A binder for the gp53-like domain-containing protein of Citrobacter freundii has to cover a surface made largely of strands, where aliphatic and aromatic side chains lie among charged groups and backbone amides. Burying the nonpolar parts is generally favorable, but any polar group that loses its water needs a new partner.

Target sequence: GNDIASLTPGNNFFKGKLTAETSLQVGSTCILATDGNLTGSKWGGWLDAFMKDGMSTDGNGLWWDAFSSQLQFRVGDWNIPDAAGGAGTSVTFPKAFKNGCLMVIPVPGNGGAAQQIGSQSYSSSGAVLQKGASDNSPRSGKYLAIGY

Starting minibinder, 93 residues: DDDFLDSILKQIKSIKNPRKMMLLLIILIAIIAQRQQQQQRGGDDEDDEIFEEIQELLQRLLDALMKGGGNSPEMKDLIEELIRLIERFFRRH

A model of the two together, with the target as the first chain:
Amino acid sequence: GNDIASLTPGNNFFKGKLTAETSLQVGSTCILATDGNLTGSKWGGWLDAFMKDGMSTDGNGLWWDAFSSQLQFRVGDWNIPDAAGGAGTSVTFPKAFKNGCLMVIPVPGNGGAAQQIGSQSYSSSGAVLQKGASDNSPRSGKYLAIGY
Amino acid sequence: DDDFLDSILKQIKSIKNPRKMMLLLIILIAIIAQRQQQQQRGGDDEDDEIFEEIQELLQRLLDALMKGGGNSPEMKDLIEELIRLIERFFRRH
Repeated sequence: GNDIASLTPGNNFFKGKLTAETSLQVGSTCILATDGNLTGSKWGGWLDAFMKDGMSTDGNGLWWDAFSSQLQFRVGDWNIPDAAGGAGTSVTFPKAFKNGCLMVIPVPGNGGAAQQIGSQSYSSSGAVLQKGASDNSPRSGKYLAIGY
Repeated sequence: DDDFLDSILKQIKSIKNPRKMMLLLIILIAIIAQRQQQQQRGGDDEDDEIFEEIQELLQRLLDALMKGGGNSPEMKDLIEELIRLIERFFRRH
């Protein structure tokens, strides 16, 4: 049988399949797009961006903003070329945290498997990492930072 | 709680959902924090060896994430190795 549409100033319904050539729009801002994405104010724009675990990289490191940037991760390199015990270095995150940094975890690389390395301080844009007072060798590695 | 951790580890073994990387990273943060507490109290040599292996694999994981954004073929192998080490670490505790 044929599909029948009844359009009135109130409720409208379609008994069969409704096909839209481009997109469906509700009001001025809510759109179901042809790729299946949905825009809406409830998630601050496009739904895939709100839900997506997008990771980005450049020459300075990796950043990951999840849940509409409610939980953010930063990954980068650190290098302490100064052999003196207690030496440290400053790192700049590849992208600043939106509101602040909660924690920075240095992860030692080679040659220092038993090394203690910590974050002396941190901010939304970077951290100071410091090796142990008894560690008299240059060290390097990665860091993982968490923020919001 | 052992049932909660077992559930999380099983979810991480599935690499179909990138959000499971966040769960792995949270577990690794907890292990690092626990090791810092153990170092204050005097550590166990076997726990120190497992922790060092975890740190080496975490270094490789973070490097692979920076280079490949989580989609490289090596990522699955690294995650599986890390899960085995995490299970070994918690089996001792």

Every structure and binding outcome here is computed, and none is measured. Each variant is made from the best design so far, called the baseline, and compared with it. Swaps are always in the binder.

Problem: The starting design has no reliable placement on the target, so its contacts are unknown. What do L58M and L62M, both in helix 3, do?

Solution: Predicted binding is weaker, and the start remains the baseline. Methionine is a more flexible hydrophobe than leucine, but with neither design placed, no contacts explain the drop.

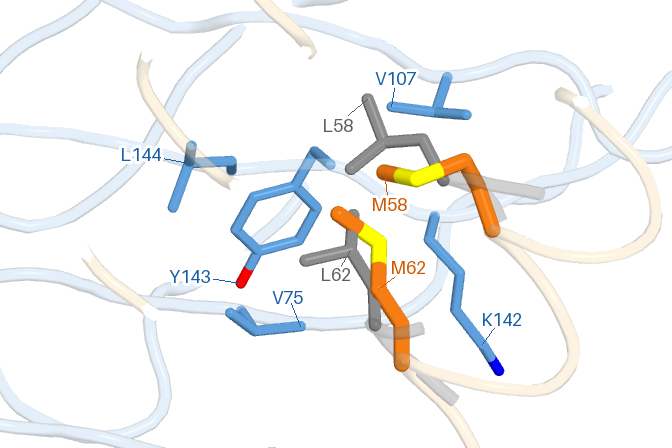
L62M and L58M near target V75, V107 and L144, with old side chains gray, new ones orange and target residues blue. Dashes in these pictures mark polar contacts in a single prediction; some don't hold up in repeat predictions, and the text doesn't count them.

Problem: Binder Q59, in helix 3, also has no assignable contacts. What happens when Q59N shortens it by one carbon?

Solution: The variant is predicted to bind better and becomes the baseline. It now has a defined position, with N59 hydrogen-bonding to the backbone of target V107 and resting against G109 and K142. The shorter amide probably meets that backbone with better geometry.

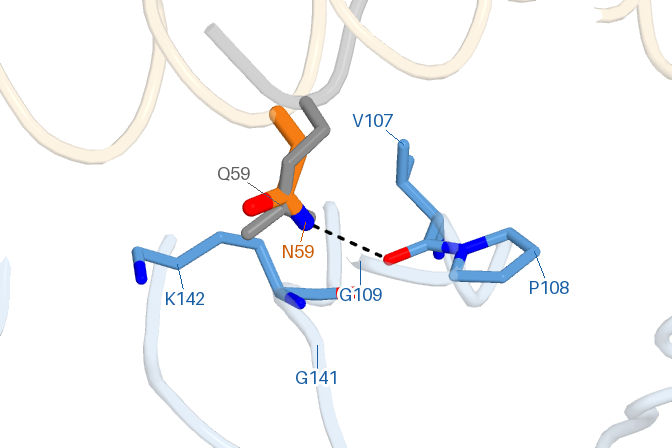
Q59N beside target V107, G109 and K142.

Problem: In helix 2, M22 lies against target W64 and F73, and I29 against I105 and L144. In helix 3, L58 touches target V107, and D63 forms a salt bridge with K142. How do M22Q, I29K, L58M and D63E fare together?

Solution: Predicted binding is far weaker, and the placement becomes uncertain. Putting an amide and a charge against hydrophobic residues is a plausible cause, though no swap is isolated.

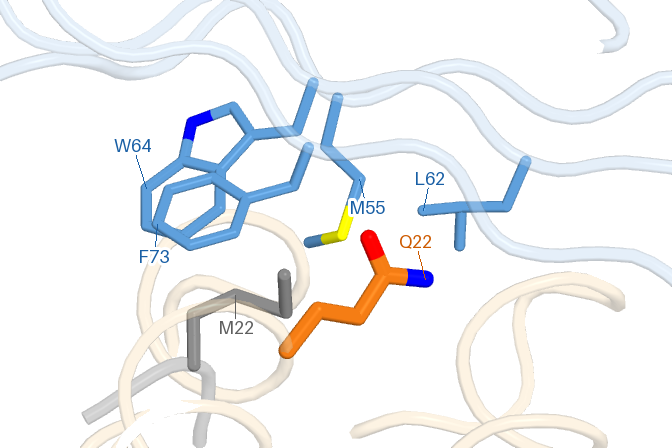
M22Q, overlaid on the earlier pose, near target W64 and F73.

Problem: In helix 2, R19 touches target D53, while A30 has no consistent partner. What follows from R19P and A30Y?

Solution: The variant scores below the baseline and cannot be placed reliably. Proline restricts the backbone and tyrosine adds bulk, but their effects cannot be separated.

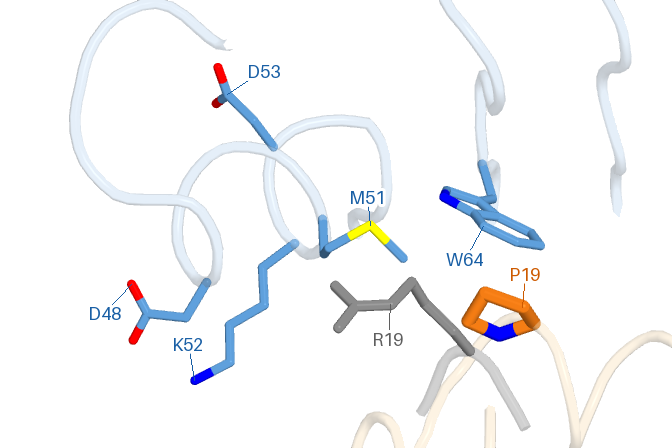
R19P near target M51, K52 and D53.

Problem: R19H changes the same neighbor of target D53. It comes with F51K, E52D and L65A in helix 3, where F51 grazes target A113, E52 meets G112 and A113, and L65 brushes target T57 and L62. What is the effect?

Solution: Predicted binding is about the same, so the baseline stays. H19 hydrogen-bonds to the backbone of target K52, and D52 to that of A113, but the bonds from binder N59 to V107 and from binder M66 to T57 disappear. Gains and losses may cancel.

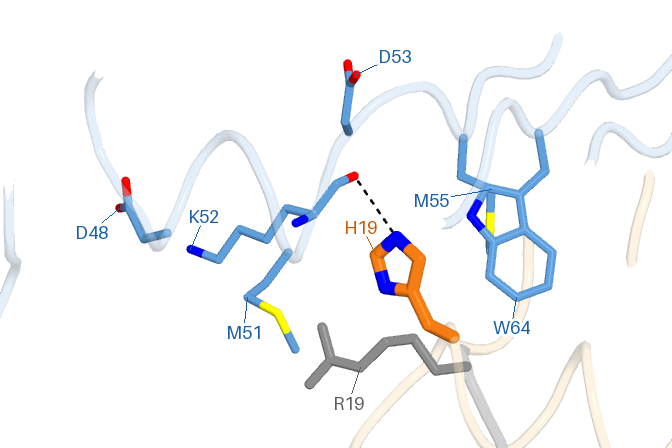
R19H among target K52, D53, M55 and W64.

Problem: Along helix 3, Q55 touches target P108, N59 bonds to V107, L65 brushes target T57 and L62, and K67 grazes G59. What comes of Q55H, N59L, L65H and K67G?

Solution: By the model, this variant is far less likely to bind, and it has no dependable pose. A leucine side chain cannot make the hydrogen bond of N59, a likely contributor among the four changes.

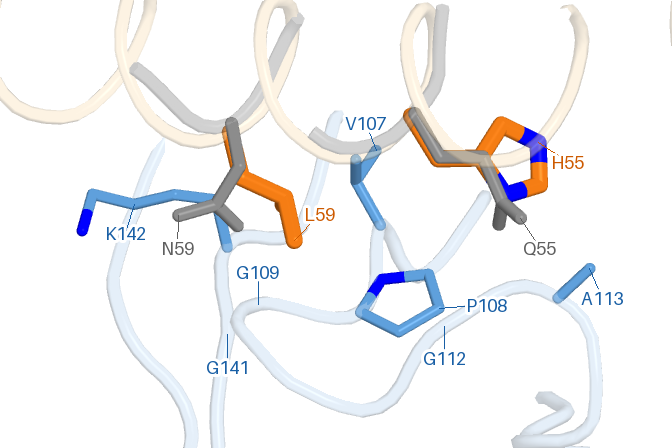
N59L and Q55H, overlaid on the earlier pose, near target V107, P108 and G109.

Problem: M66, in helix 3, nestles among target N60, G61, V75, G76 and K142. P18, in helix 2, grazes target D53 and M55, while I29 meets I105 and L144, and L58 meets V107. What do P18E, I29L, L58V and M66Q do?

Solution: The predicted effect is strongly negative, leaving the placement unresolved. Glutamine may be too polar for the site of M66, and valine favors helices less than leucine does, but neither is tested alone.

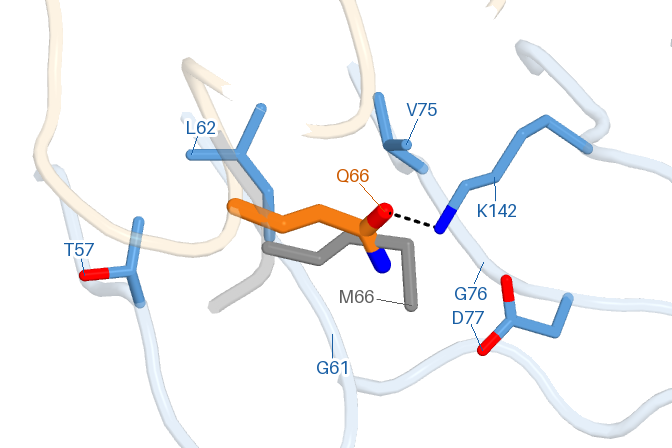
M66Q near target G61, V75, G76 and K142.

Problem: Binder D63 and M66 both touch target K142, the aspartate through its salt bridge. How does the design respond to D63S and M66F?

Solution: It is predicted to bind much worse, with no settled position. Serine gives up the charge, and a rigid ring may not fit where methionine bends. Either could be responsible.

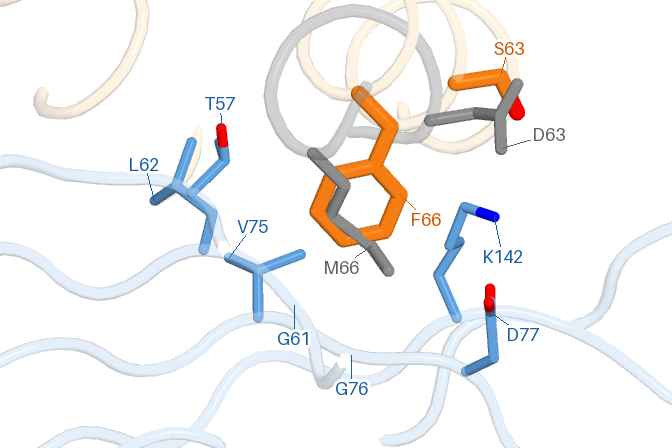
M66F and D63S near target V75, G76 and K142.

Problem: P18 and R19 sit by target D53, L65 brushes target T57 and L62, and loop residue R41 has no regular partner. What about P18I, R19L, R41Y and L65I?

Solution: This variant scores far below the baseline. Removing two charges and a proline could alter the binder's own structure, but there is no trustworthy pose to reveal the cause.

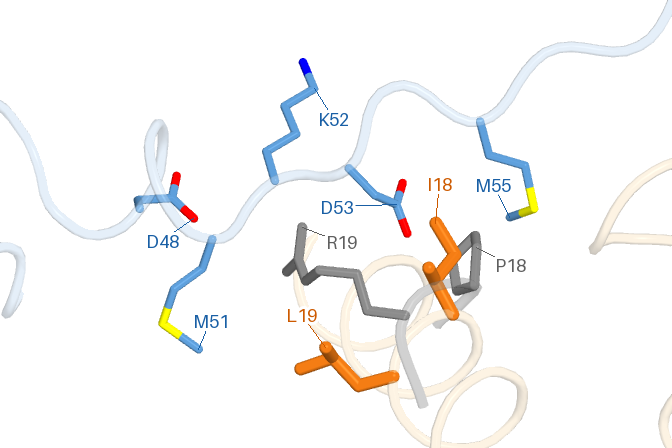
R19L and P18I, overlaid on the earlier pose, near target D53 and M55.

Problem: I27, in helix 2, makes no lasting contact with the target. Does I27V matter?

Solution: Predicted binding is essentially unchanged, and the baseline stays. V27 finds no steady partner either, so the missing carbon seems to matter little.

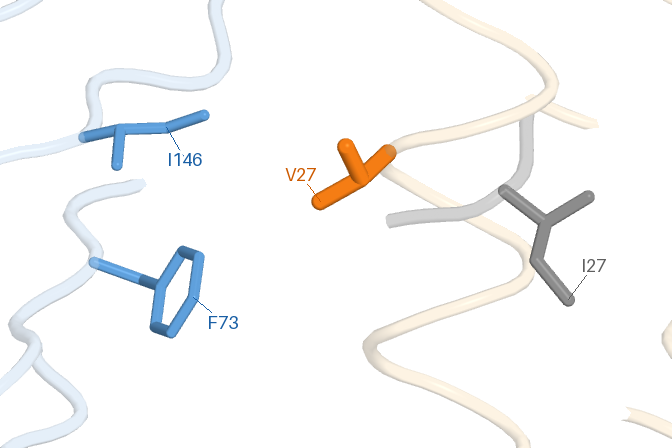
I27V with target F73 and I146.

Problem: Binder N59 bonds to target V107, and E52 meets G112 and A113. In the loops, G69 grazes target T57 and R41 lacks a steady contact. What results from R41K, E52D, N59S and G69P?

Solution: The predicted effect is negative, and the pose becomes doubtful. Serine may be too short to replace asparagine, or proline may constrain the loop.

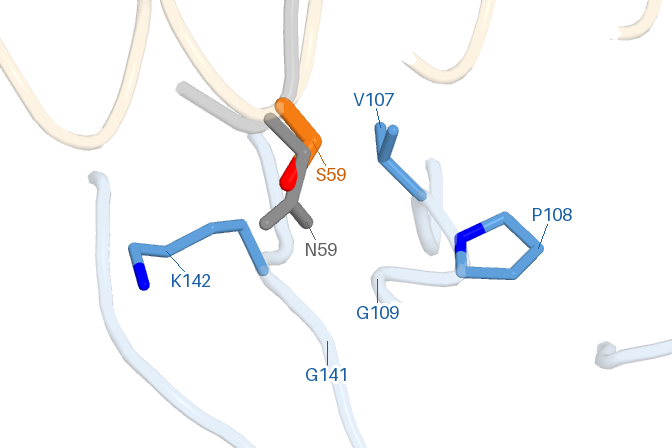
N59S beside target V107, G109 and K142.

Problem: I29 rests on target I105 and L144, while I27 and A33 in helix 2 and G70 in a loop have no stable contacts. How do I27V, I29L, A33Q and G70M fare?

Solution: Predicted binding is stronger, and all four swaps enter the baseline. L29 keeps both partners and adds target I146, Q33 reaches M103 and I105, and M70 meets M55. Wider coverage of hydrophobic surface probably helps. I27V is neutral alone, but the other three cannot be ranked.

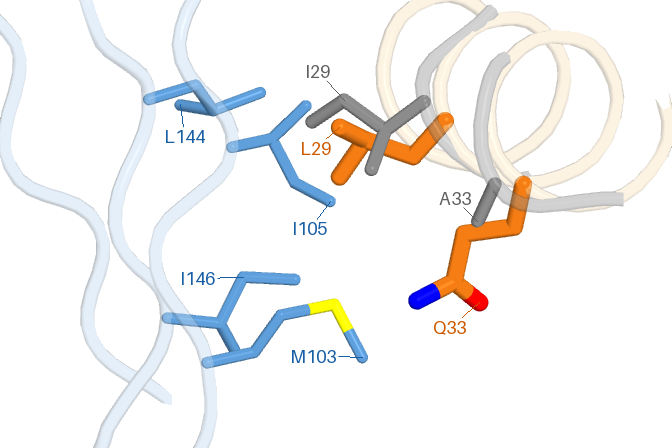
I29L and A33Q near target M103, I105, L144 and I146.

Problem: R19 now touches target M51 and pairs with the charge of D53. In helix 3, binder L62 meets target V75 and K142, while D47 and E56 have no steady partners. What do R19P, D47S, E56K and L62M change?

Solution: The variant scores about level with the baseline and is not kept. The binder shifts, M62 adds target V107, Y143 and L144, and P19 only skims M55. New contacts may offset the lost salt bridge, and proline at 19 appears tolerable in this setting.

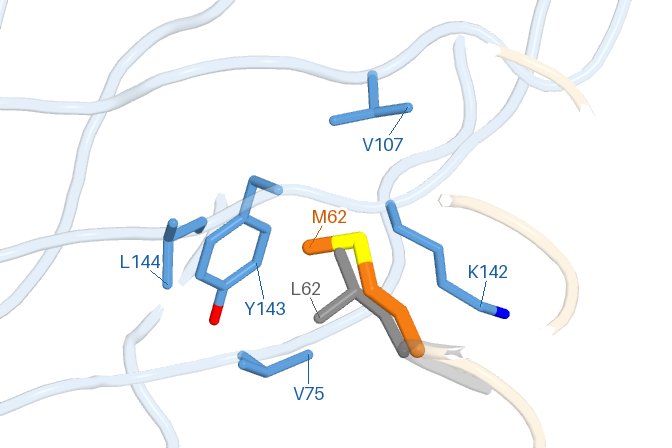
L62M among target V75, V107, K142, Y143 and L144.

Problem: P18 touches target W64, and M22 spans W64, F67 and F73. Neither L23 beside it nor S7 in helix 1 has a regular contact. What happens with S7K, P18L, M22L and L23I?

Solution: The variant is predicted to bind worse. I23 picks up target W64, F67, L71 and F73, but L22 keeps only W64, L18 loses contact, and binder M66 loses its backbone hydrogen bonds. The gains at position 23 apparently fall short of covering these losses.

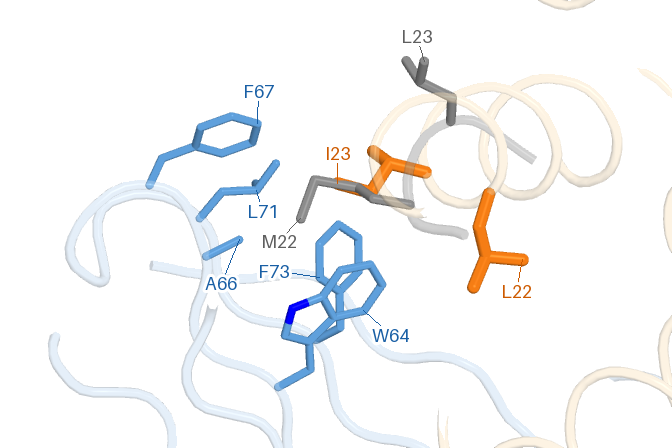
L23I and M22L near target W64, F67, L71 and F73.

Problem: In helix 2, I26 just reaches target F73, L29 covers I105, L144 and I146, and K20 and L23 lack steady partners. What is the effect of K20M, L23I, I26L and L29A?

Solution: The predicted effect is positive, making this the baseline. L26 settles against target F73 and I146, A29 makes only light contacts, and M20 and I23 remain unengaged. R19 also gains a hydrogen bond to the backbone of target M51. Leucine's shape may suit position 26, with alanine making room one turn away.

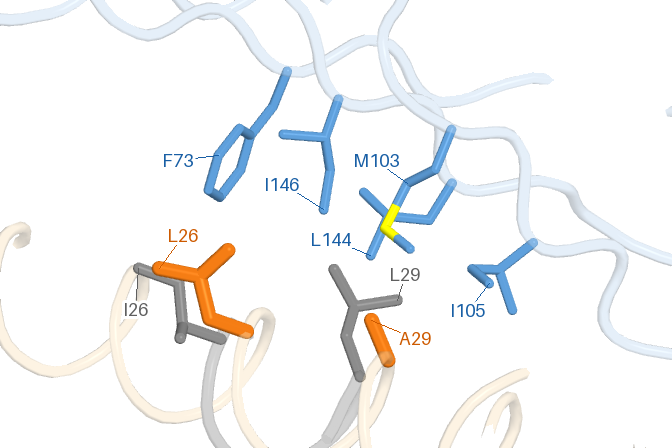
L29A and I26L near target F73, I105, L144 and I146.

Problem: In helix 3, L65 brushes target T57 and L62, and E53 has no consistent contact. How do E53Q and L65M compare?

Solution: By the model, the variant is more likely to bind, and both swaps are carried forward. M65 lies against target L62 and W64, while the binder's own L62 gains target L144. Since Q53 remains unengaged, methionine's reach is the likelier explanation, although the change in charge could contribute.

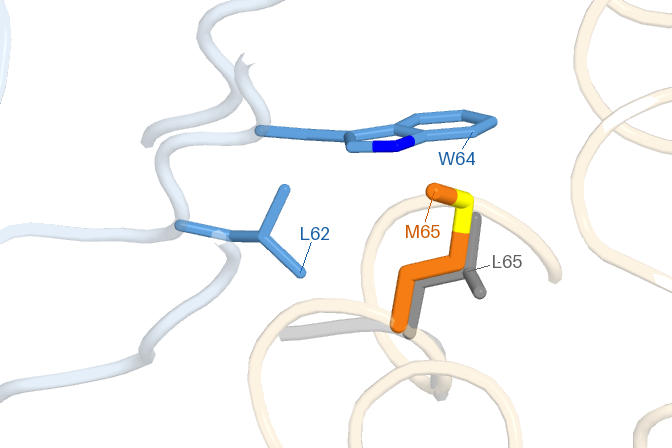
L65M beside target L62 and W64.

Problem: G68, at the end of helix 3, has no stable contact with the target. What does G68M do?

Solution: Predicted binding is much weaker. M68 finds no partner, yet the pose shifts: binder M21 and M22 lose target W64, while R19 and I23 take it up. Glycine may allow a backbone shape at the helix end that methionine disfavors.

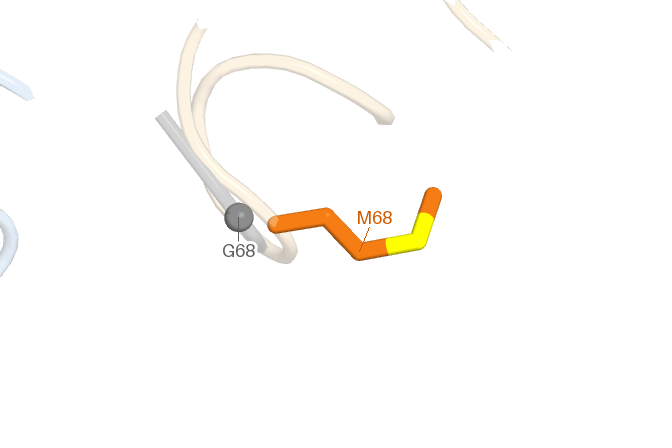
G68M, with no target residue close enough to be drawn.

Problem: A29 now touches target I105, E52 meets A113, M65 rests on target L62 and W64, and G69 skims target M55 and L62. What comes of A29V, E52V, M65S and G69L?

Solution: The variant scores far below the baseline. V29 adds target M103, but S65 and V52 make only glancing contacts and L69 has no steady one. Binder M22, L26 and L62 each lose a hydrophobic partner. Losing the methionine probably hurts, and valine may unseat helix 2, though neither is isolated.

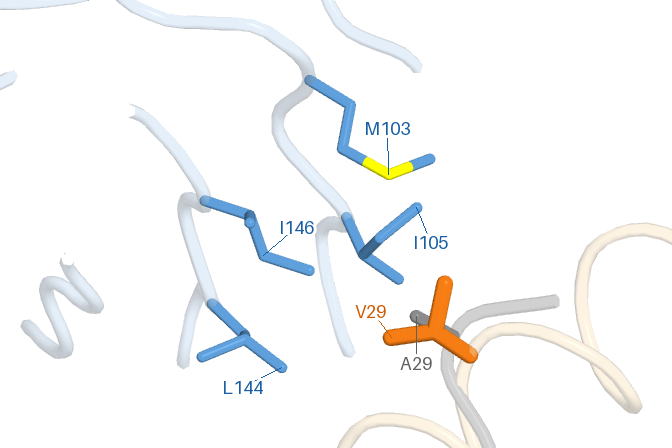
A29V near target M103, I105, L144 and I146.

The best design overall is the one produced by E53Q and L65M, which also carries K20M, L23I, I26L, I27V, I29A, A33Q, Q59N and G70M relative to the start. It is predicted to bind far better than the start, with a confidently modelled interface.

Final sequence: DDDFLDSILKQIKSIKNPRMMMILLLVLAAIIQQRQQQQQRGGDDEDDEIFEQIQELLNRLLDAMMKGGMNSPEMKDLIEELIRLIERFFRRH

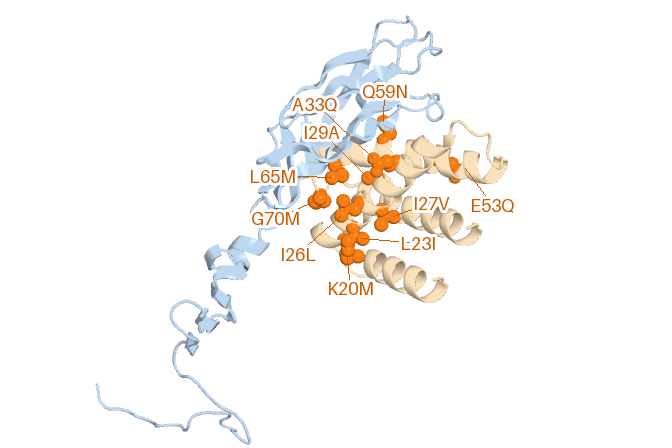
The whole final complex, with the target pale blue, the binder pale orange and side chains that differ from the start as orange spheres.

The predictions favor two helices that present a broad hydrophobic face to this target. On helix 2, P18, M21, M22, L25 and L26 cover the region around target W64, F67, F73 and I146, while a small A29 and I32 meet I105. On helix 3 and the following loop, leucines at 58 and 62 and flexible methionines at 65, 66 and 70 extend the coverage from target V107 and V75 to W64 and M55.

They also favor a few well-placed polar groups. The clearest is asparagine at binder position 59, which bonds to the backbone of target V107 and P108. Binder D63 pairs with target K142, and the more replaceable R19 with D53. The changes to avoid, inferred mostly from combined swaps, are polar side chains at 22, 65 or 66, a charge at 29, a ring at 66, and loss of N59 or D63. Glycine is best kept at 68, even though it makes no steady contact with the target.